Student: The target is the transposase IS200-like domain-containing protein from Candidatus Brocadiales: MGYRLIIGTVAPGYPHHVTQRGNYQQTVFDEEDDFRQYLKWLDEYSSKYALKIWEYCLMTNHVHFVCVPEQEDTLARTFNTLHMRYSQYLNHKRKLKGHLWQGRFYSCTLDERHLYSAVRYVENKKLGTDTIFRG

The starting minibinder is: MLSEDEEEEEFRRESEEMYRVLKRLGEELKEHPLEGKSLEERQETMHEYFKKLAEAYGFPEDIGRADLSKEVFEEMLKFVLSLL

Here is the predicted structure of the unmutated complex.
């Protein structure tokens, strides 16, 4: 099956894959209390901005989610707020400054019909460049 | 350390694998319906299927689940079954 994922698009009501990594592959969790604090704020902000979390994976140097935003801005409001607050907590604890997270989060919609449309558009047009291919 | 282009391509590959995990979850739930189980049992069973499938597709074992309301659980179940 030939399809391509469209990074950065948001389809409210559909599941999305979301990731974010620590800067320079640094750990973002040092001890169990860090995971607990992160999860506490995840619950707070996902509830506040109407993000439904289905599954998550918290690894020492990055995070993954399968989640469903209610609105076009739900992912950004949730994860930008959460990660900013968590970075302040961890930097304070470590007595460090600077950016904990490498860039902003990545996201894409997990919807085969959307993926099919993107692939067929590219395959049916002979394109050297196309904004749909830009991630 | 990866370049921005390499990070995006890795993310794309991971996302495509996650989509395949969801399709396989739908197939698994069709073969092994969750009827007659409590909400907690249904969530735990679906999560265990998800973990097993995700591991087979290269994702880490230590996947946590959210505690889903009945409404959200039914939405998730409906979605994965719709992928068949």
């Amino acid at each position: 099956m030939g399809y391509r994922l469209i990074i950065g698009t948001v389809a409210p009501g559909y599941p999305h894959h979301v990731t974010q990594r620590g800067n320079y592959q640094q750990t973002v969790f040092d001890e169990e209390d860090d995971f607990r604090q992160y999860l506490k704020w995840l619950d707070e902000y996902s509830s506040k901005y109407a993000l439904k979390i289905w599954e998550y994976c918290l690894m020492t140097n990055h995070v993954h989610f399968v989640c469903v935003p209610e609105q076009e801005d739900t992912l950004a409001r949730t994860f930008n707020t959460l990660h900013m607050r968590y970075s302040q907590y961890l930097n304070h604890k470590r007595k460090l400054k600077g950016h904990l997270w490498q860039g902003r989060f990545y996201s894409c919609t997990l919807d085969e019909r959307h993926l099919y449309s993107a692939v067929r558009y590219v395959e049916n047009k002979k394109l050297g460049t196309d904004t749909i291919f830009r991630g | 350390m990866l370049s921005e282009d390499e990070e995006e391509e890795e993310f794309r590959r991971e996302s495509e694998e996650m989509y395949r995990v969801l399709k396989r979850l739908g197939e698994e739930l069709k073969e092994h319906p969750l009827e007659g189980k409590s909400l907690e049992e249904r969530q735990e069973t679906m999560h265990e299927y998800f973990k097993k499938l995700a591991e087979a597709y290269g994702f880490p074992e230590d996947i946590g689940r959210a505690d889903l309301s009945k409404e959200v659980f039914e939405e998730m179940l409906k979605f994965v079954l719709s992928l068949l």

Tutor: All the structures and binding effects here are computed predictions, not measurements.

Student: What do E8L and E75W do?

Tutor: They are predicted to impair binding severely. In the binder, helix 1's Glu8 packs against target Ile7 and Tyr106, and helix 3's Glu75 pairs with target Lys52. Both charges go, but the variant has no reliable pose to show which matters.

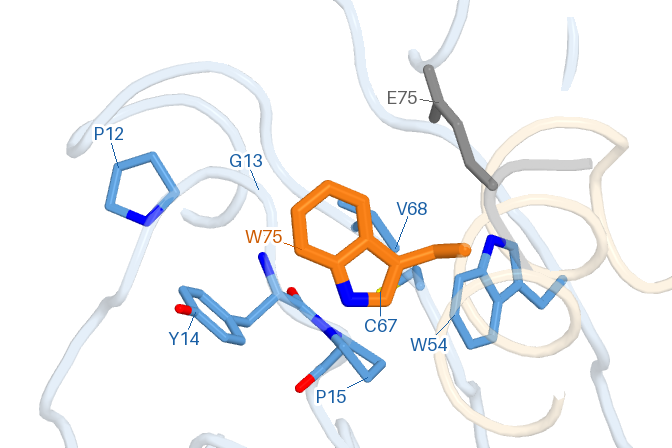
E75W overlaid on the earlier pose near target Pro15 and Trp54, with the old side chain gray, the new orange and target residues blue. In every panel, a dashed line is a polar contact in that particular model; the text follows the consensus of the predictions, so the two can differ.

Student: And F11L with M18I, in helix 1?

Tutor: A large drop in affinity is expected. The smaller Leu11 loses phenylalanine's contacts with target Ile7 and Thr19, Ile18 adds target His17, and the binder shifts. Either mutation could be responsible.

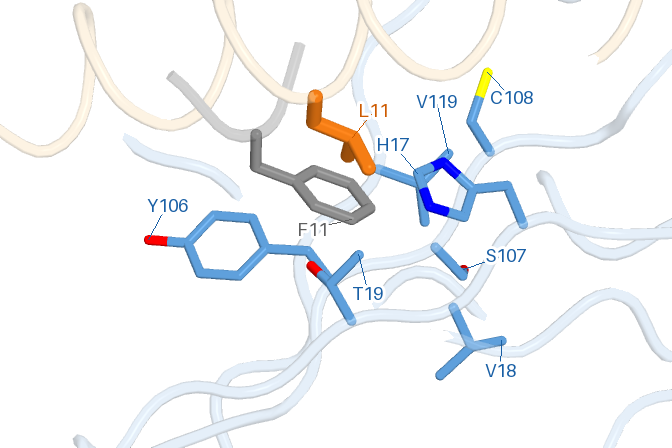
F11L beside target His17, Thr19 and Tyr106.

Student: How about F11A, R20I and F79L?

Tutor: Predicted binding is essentially unchanged. Ala11 keeps only target Tyr106, Ile20 hardly engages, and helix 3's Leu79 retains target Trp54 but loses Pro15. New links from binder Glu16 to target Arg4 and binder Ala66 to the target's backbone may compensate.

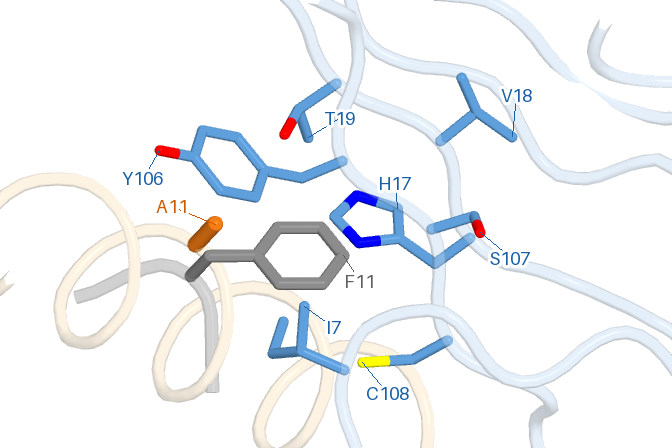
F11A near target His17 and Tyr106.

Student: What about E8M, H47R and F59L?

Tutor: These are expected to reduce affinity sharply. Met8 trades target Ile7 for Leu5, loop residue 59 stays peripheral, and the pose moves. In helix 2, Arg47 loses histidine's hydrogen bond to target Glu55, so an opposite charge doesn't guarantee a pairing.

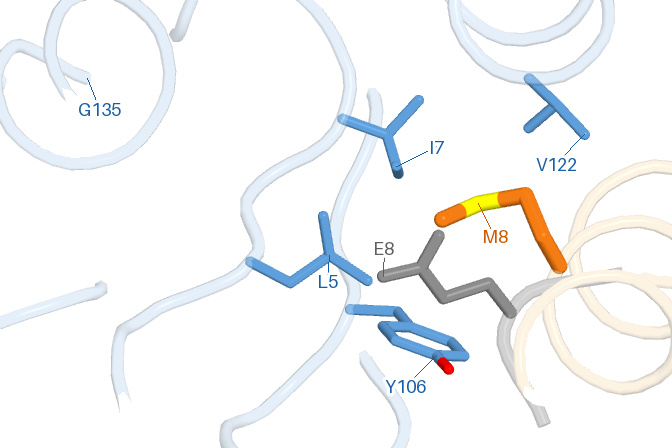
E8M near target Leu5, Ile7 and Tyr106.

Student: L22K and F50L?

Tutor: They are predicted to impair binding greatly, and no dependable pose emerges. Helix 1's Leu22 normally rests on target Leu110, and helix 2's Phe50 on target Glu55. Lysine may suit that nonpolar contact poorly.

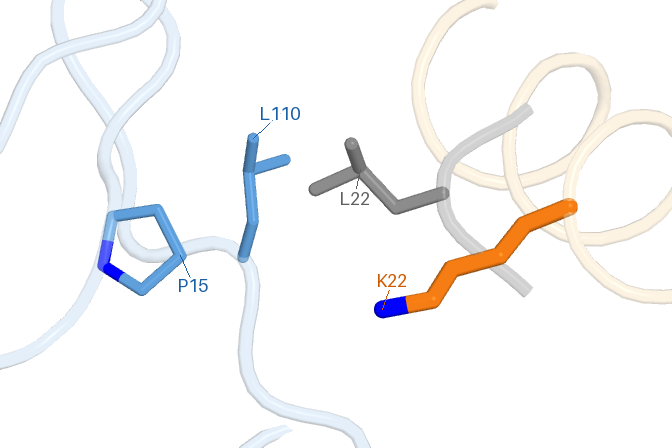
L22K overlaid on the earlier pose near target Pro15 and Leu110.

Student: What happens with F50Q and R65S?

Tutor: Expected affinity falls steeply. Gln50 only grazes target Glu55, binder His47 loses its hydrogen bond there, and the pose shifts. Loop residue 65 makes little contact either way, so I suspect the missing ring.

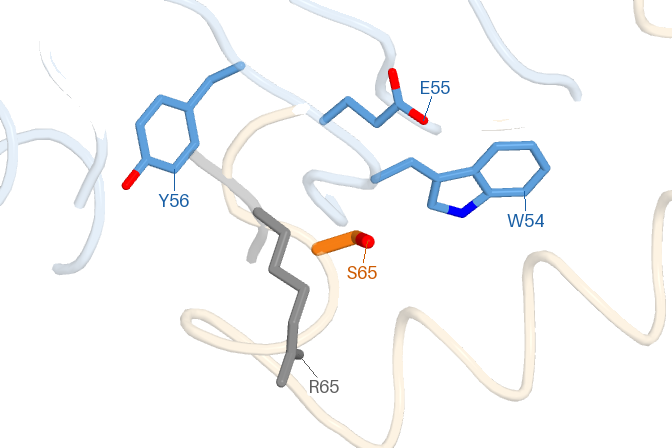
R65S near target Trp54, Glu55 and Tyr56.

Student: And F11L with F50Y?

Tutor: The pair is predicted to impair binding. Tyr50 still packs on target Glu55, but Leu11 holds only target Tyr106. The binder shifts, and its Glu7 and Glu8 no longer pack against that tyrosine.

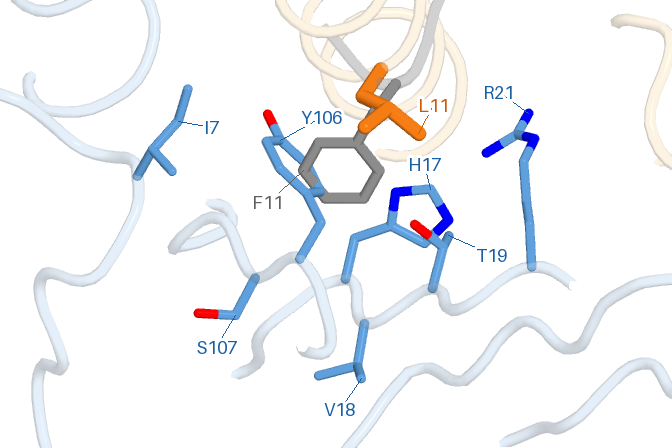
F11L near target Thr19 and Tyr106.

Student: What do E4W and F79V give?

Tutor: A large expected reduction in affinity, with no trustworthy pose. Helix 1's Glu4 only brushes target Tyr106, while Phe79 covers target Pro15 and Trp54. Valine may be too short, or tryptophan too bulky.

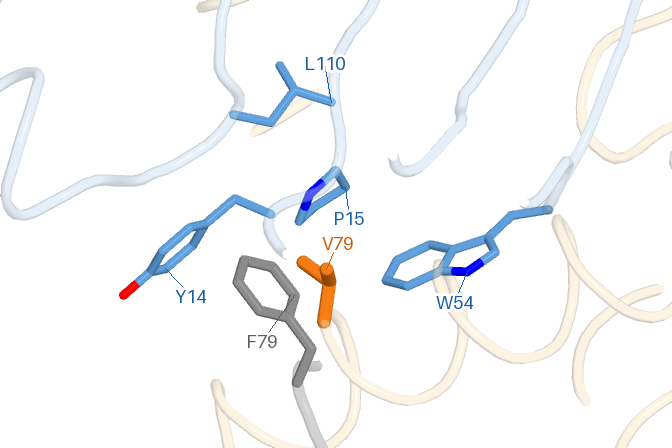
F79V overlaid on the earlier pose near target Pro15 and Trp54.

Student: How about A66P and M76K?

Tutor: They are predicted to improve binding, making this the best design so far. In the loop, Pro66 keeps alanine's contact with target Ile53 and adds Tyr56. In helix 3, Lys76 packs on target Trp54 as methionine does, while its charged tip pairs with Glu55. Either could help, and both carry forward.

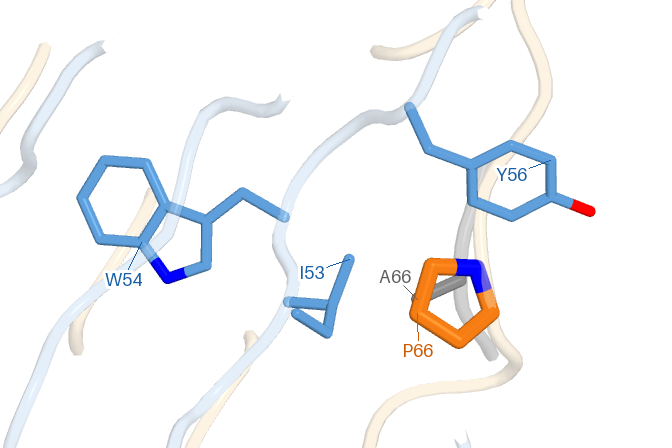
A66P beside target Ile53 and Tyr56.

Student: From there, F50L and P66I?

Tutor: Together they are expected to reduce affinity. Both keep their target partners, but binder His47 loses its hydrogen bond to target Glu55. Perhaps Phe50 helps position that histidine.

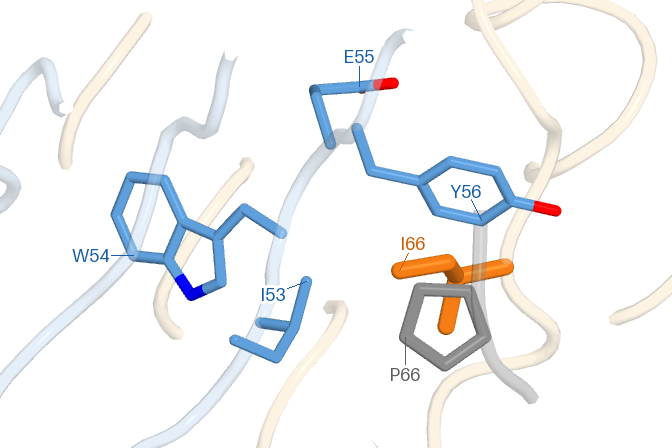
P66I beside target Ile53 and Tyr56.

Student: What about E14H and K76M?

Tutor: This variant is predicted to impair binding. Helix 1's His14 loses glutamate's salt bridge to target Arg21, and Met76 loses the one to target Glu55. Their separate costs are unknown.

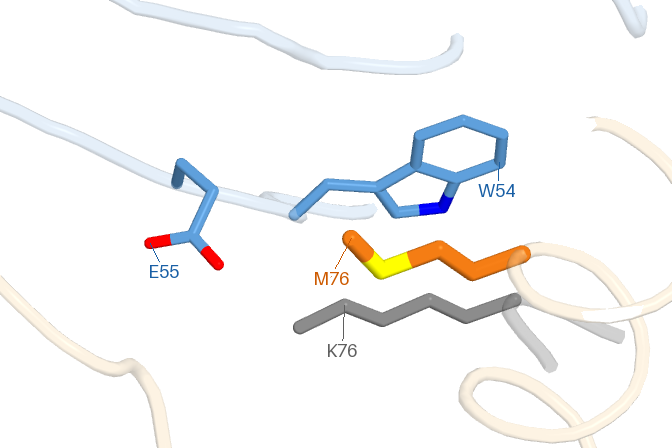
K76M beside target Trp54 and Glu55.

Student: And D62M with G64W, in the binder's strand?

Tutor: Affinity is expected to decline. Met62 newly packs on target Cys57, and Trp64 on target Glu55 and Tyr56, but binder Pro66 leaves target Ile53. The bulk may disturb how the strands lie together.

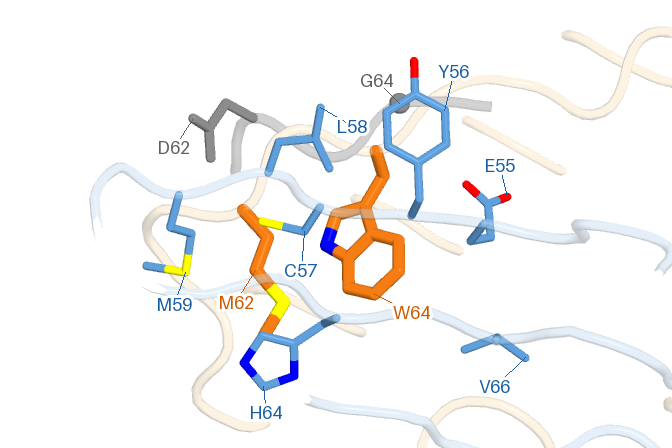
G64W and D62M along target Glu55, Tyr56 and Cys57.

Student: What of F11D, R12Q and P66F?

Tutor: Predicted binding stays about level, though the pose shifts. Asp11 trades most ring packing for a hydrogen bond to target Thr19 and a salt bridge to Arg21, which binder Glu10 gives up. Gln12 leaves target Leu5 for Tyr106, and Phe66 adds target Leu42 and Asp43. Gains and losses may cancel.

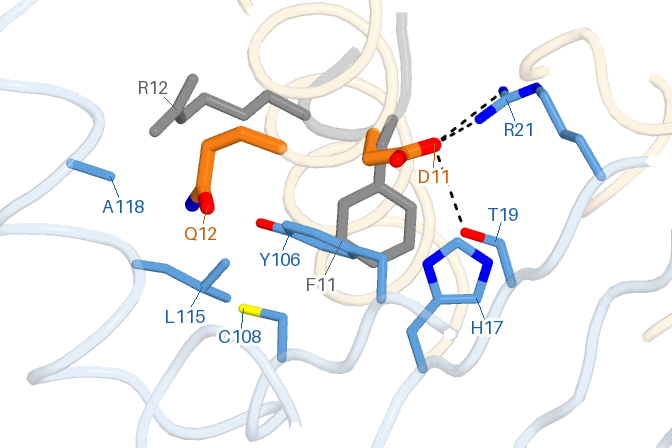
F11D and R12Q near target Thr19, Arg21 and Tyr106.

Student: E16R, R65Y and V72D?

Tutor: Little change in affinity is expected. Helix 1's Arg16 packs on target Leu115, Tyr65 forms a backbone hydrogen bond with target Tyr56, and helix 3's Asp72 adds a salt bridge to target Lys52. Binder Arg12 loses target Leu5, possibly offsetting these.

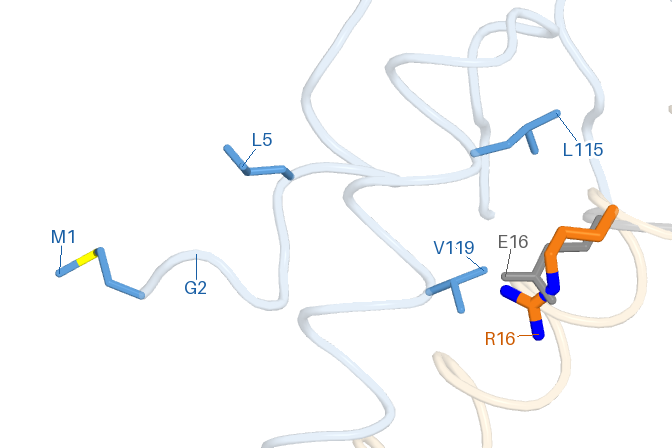
E16R near target Leu5 and Leu115.

Student: What do R12Y, M18Q and Y19W do?

Tutor: They are predicted to impair binding heavily, leaving the pose uncertain. In helix 1, Arg12 normally hydrogen-bonds to target Leu5's backbone, Met18 packs on target Val66, and Tyr19 on target Leu110, Glu112 and Leu115. New bulk or polarity could spoil that fit.

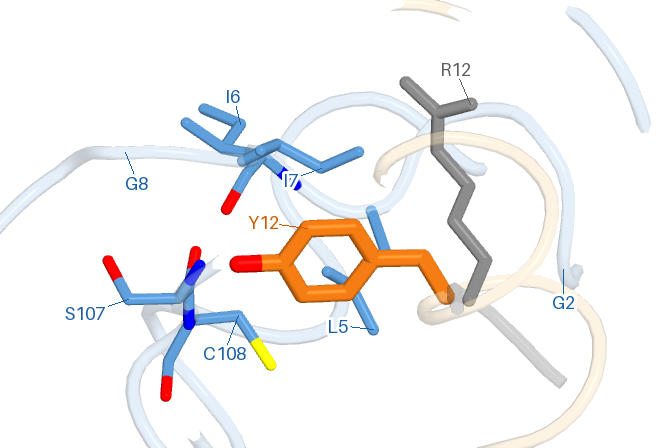
R12Y overlaid on the earlier pose near target Leu5 and Ile7.

Student: And the loop mutations F59W and L68F?

Tutor: They are expected to reduce affinity. Trp59 turns a glancing contact into packing on target His17, Cys57 and His64, while Phe68 loses leucine's faint touch on target Ile53. These contacts don't explain the decline.

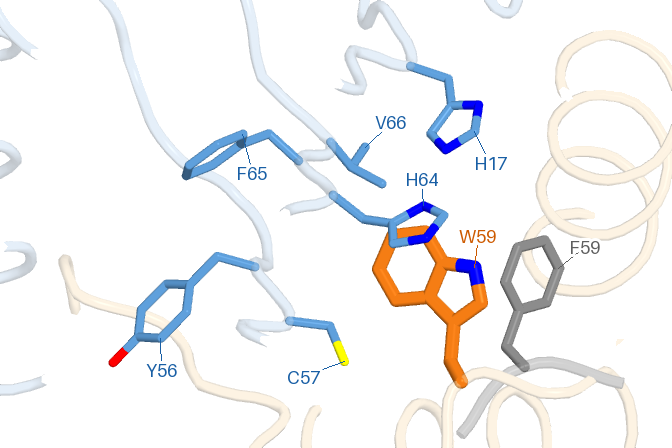
F59W among target His17, Cys57 and His64.

Student: How about F11H, P60K and E61G?

Tutor: This variant is predicted to improve binding and becomes the best design so far. His11 preserves phenylalanine's packing, and its polar ring adds hydrogen bonds to target Thr19 and the backbone of His17, Ser107 and Cys108. Loop residues Lys60 and Gly61 only skim the target, giving up proline's packing, but binder Asp62 now pairs backbones with target Leu58. Either region could contribute, and all three mutations carry forward.

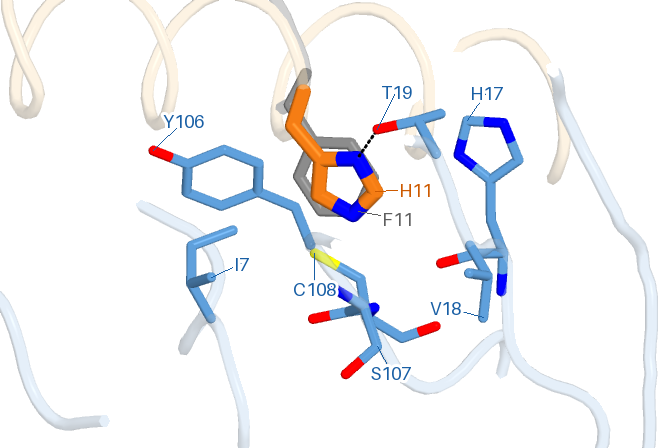
F11H among target His17, Thr19, Ser107 and Cys108.

Student: What about E8H and K76A?

Tutor: Expected affinity holds roughly steady. His8 keeps target Tyr106 but loses Ile7. Ala76 still touches target Trp54 without the salt bridge to Glu55, so that bridge seems dispensable here.

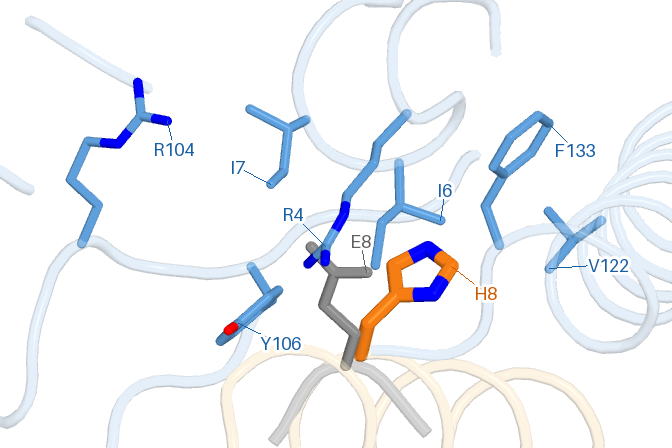
E8H near target Ile7 and Tyr106.

Student: And E8I, D62K and R65K?

Tutor: They are predicted to leave binding much the same. Ile8 retains only target Tyr106, and Lys65 stays marginal. Lys62 keeps the backbone pairing and adds a salt bridge to target Glu32 and packing on Phe35, without evident benefit.

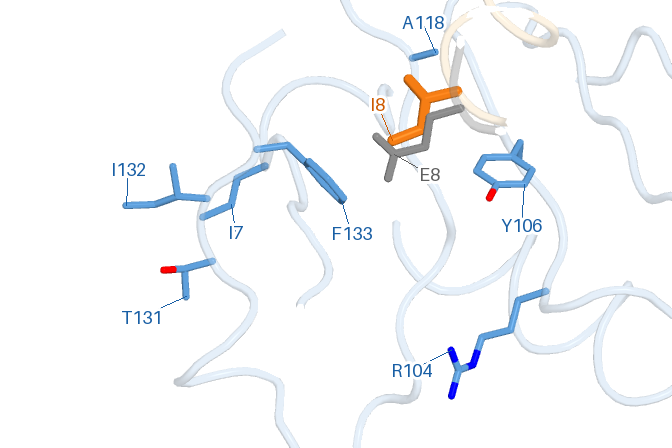
E8I near target Ile7 and Tyr106.

Student: Which design is best overall?

Tutor: The one combining F11H, P60K, E61G, A66P and M76K, predicted to improve binding over the start with a confidently modelled interface: MLSEDEEEEEHRRESEEMYRVLKRLGEELKEHPLEGKSLEERQETMHEYFKKLAEAYGFKGDIGRPDLSKEVFEEKLKFVLSLL

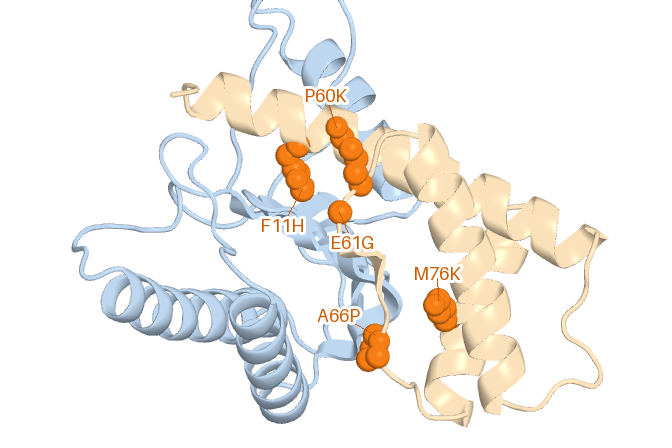
The final complex, with the target pale blue, the binder pale orange and side chains that differ from the start as orange spheres.

Student: What does this target want from a binder?

Tutor: The predictions favor a helix along the target's His17, Thr19 and Tyr106 to Leu110. Binder position 11 appears well served by histidine, which both packs and hydrogen-bonds, although alanine and aspartate are tolerated in combinations. Nearby, they favor acidic Glu10 and Glu14 facing target Arg21, and Met18 and Tyr19 covering the nonpolar patch around target Leu110.

They also favor backbone pairing from binder Asp62 and Gly64 to target Leu58 and Tyr56, with Pro66 packed alongside. Binder His47, Phe50 and Lys76 gather around target Glu55, binder Glu75 meets target Lys52, and a sizeable nonpolar residue at 79 covers target Trp54.

Replacing binder Phe50, putting leucine at 11 or lysine at 22, and adding tryptophan at 59 or 64 all look best avoided. These mutations always come with others, so each caution is an inference, but extra contacts do not reliably enhance predicted affinity.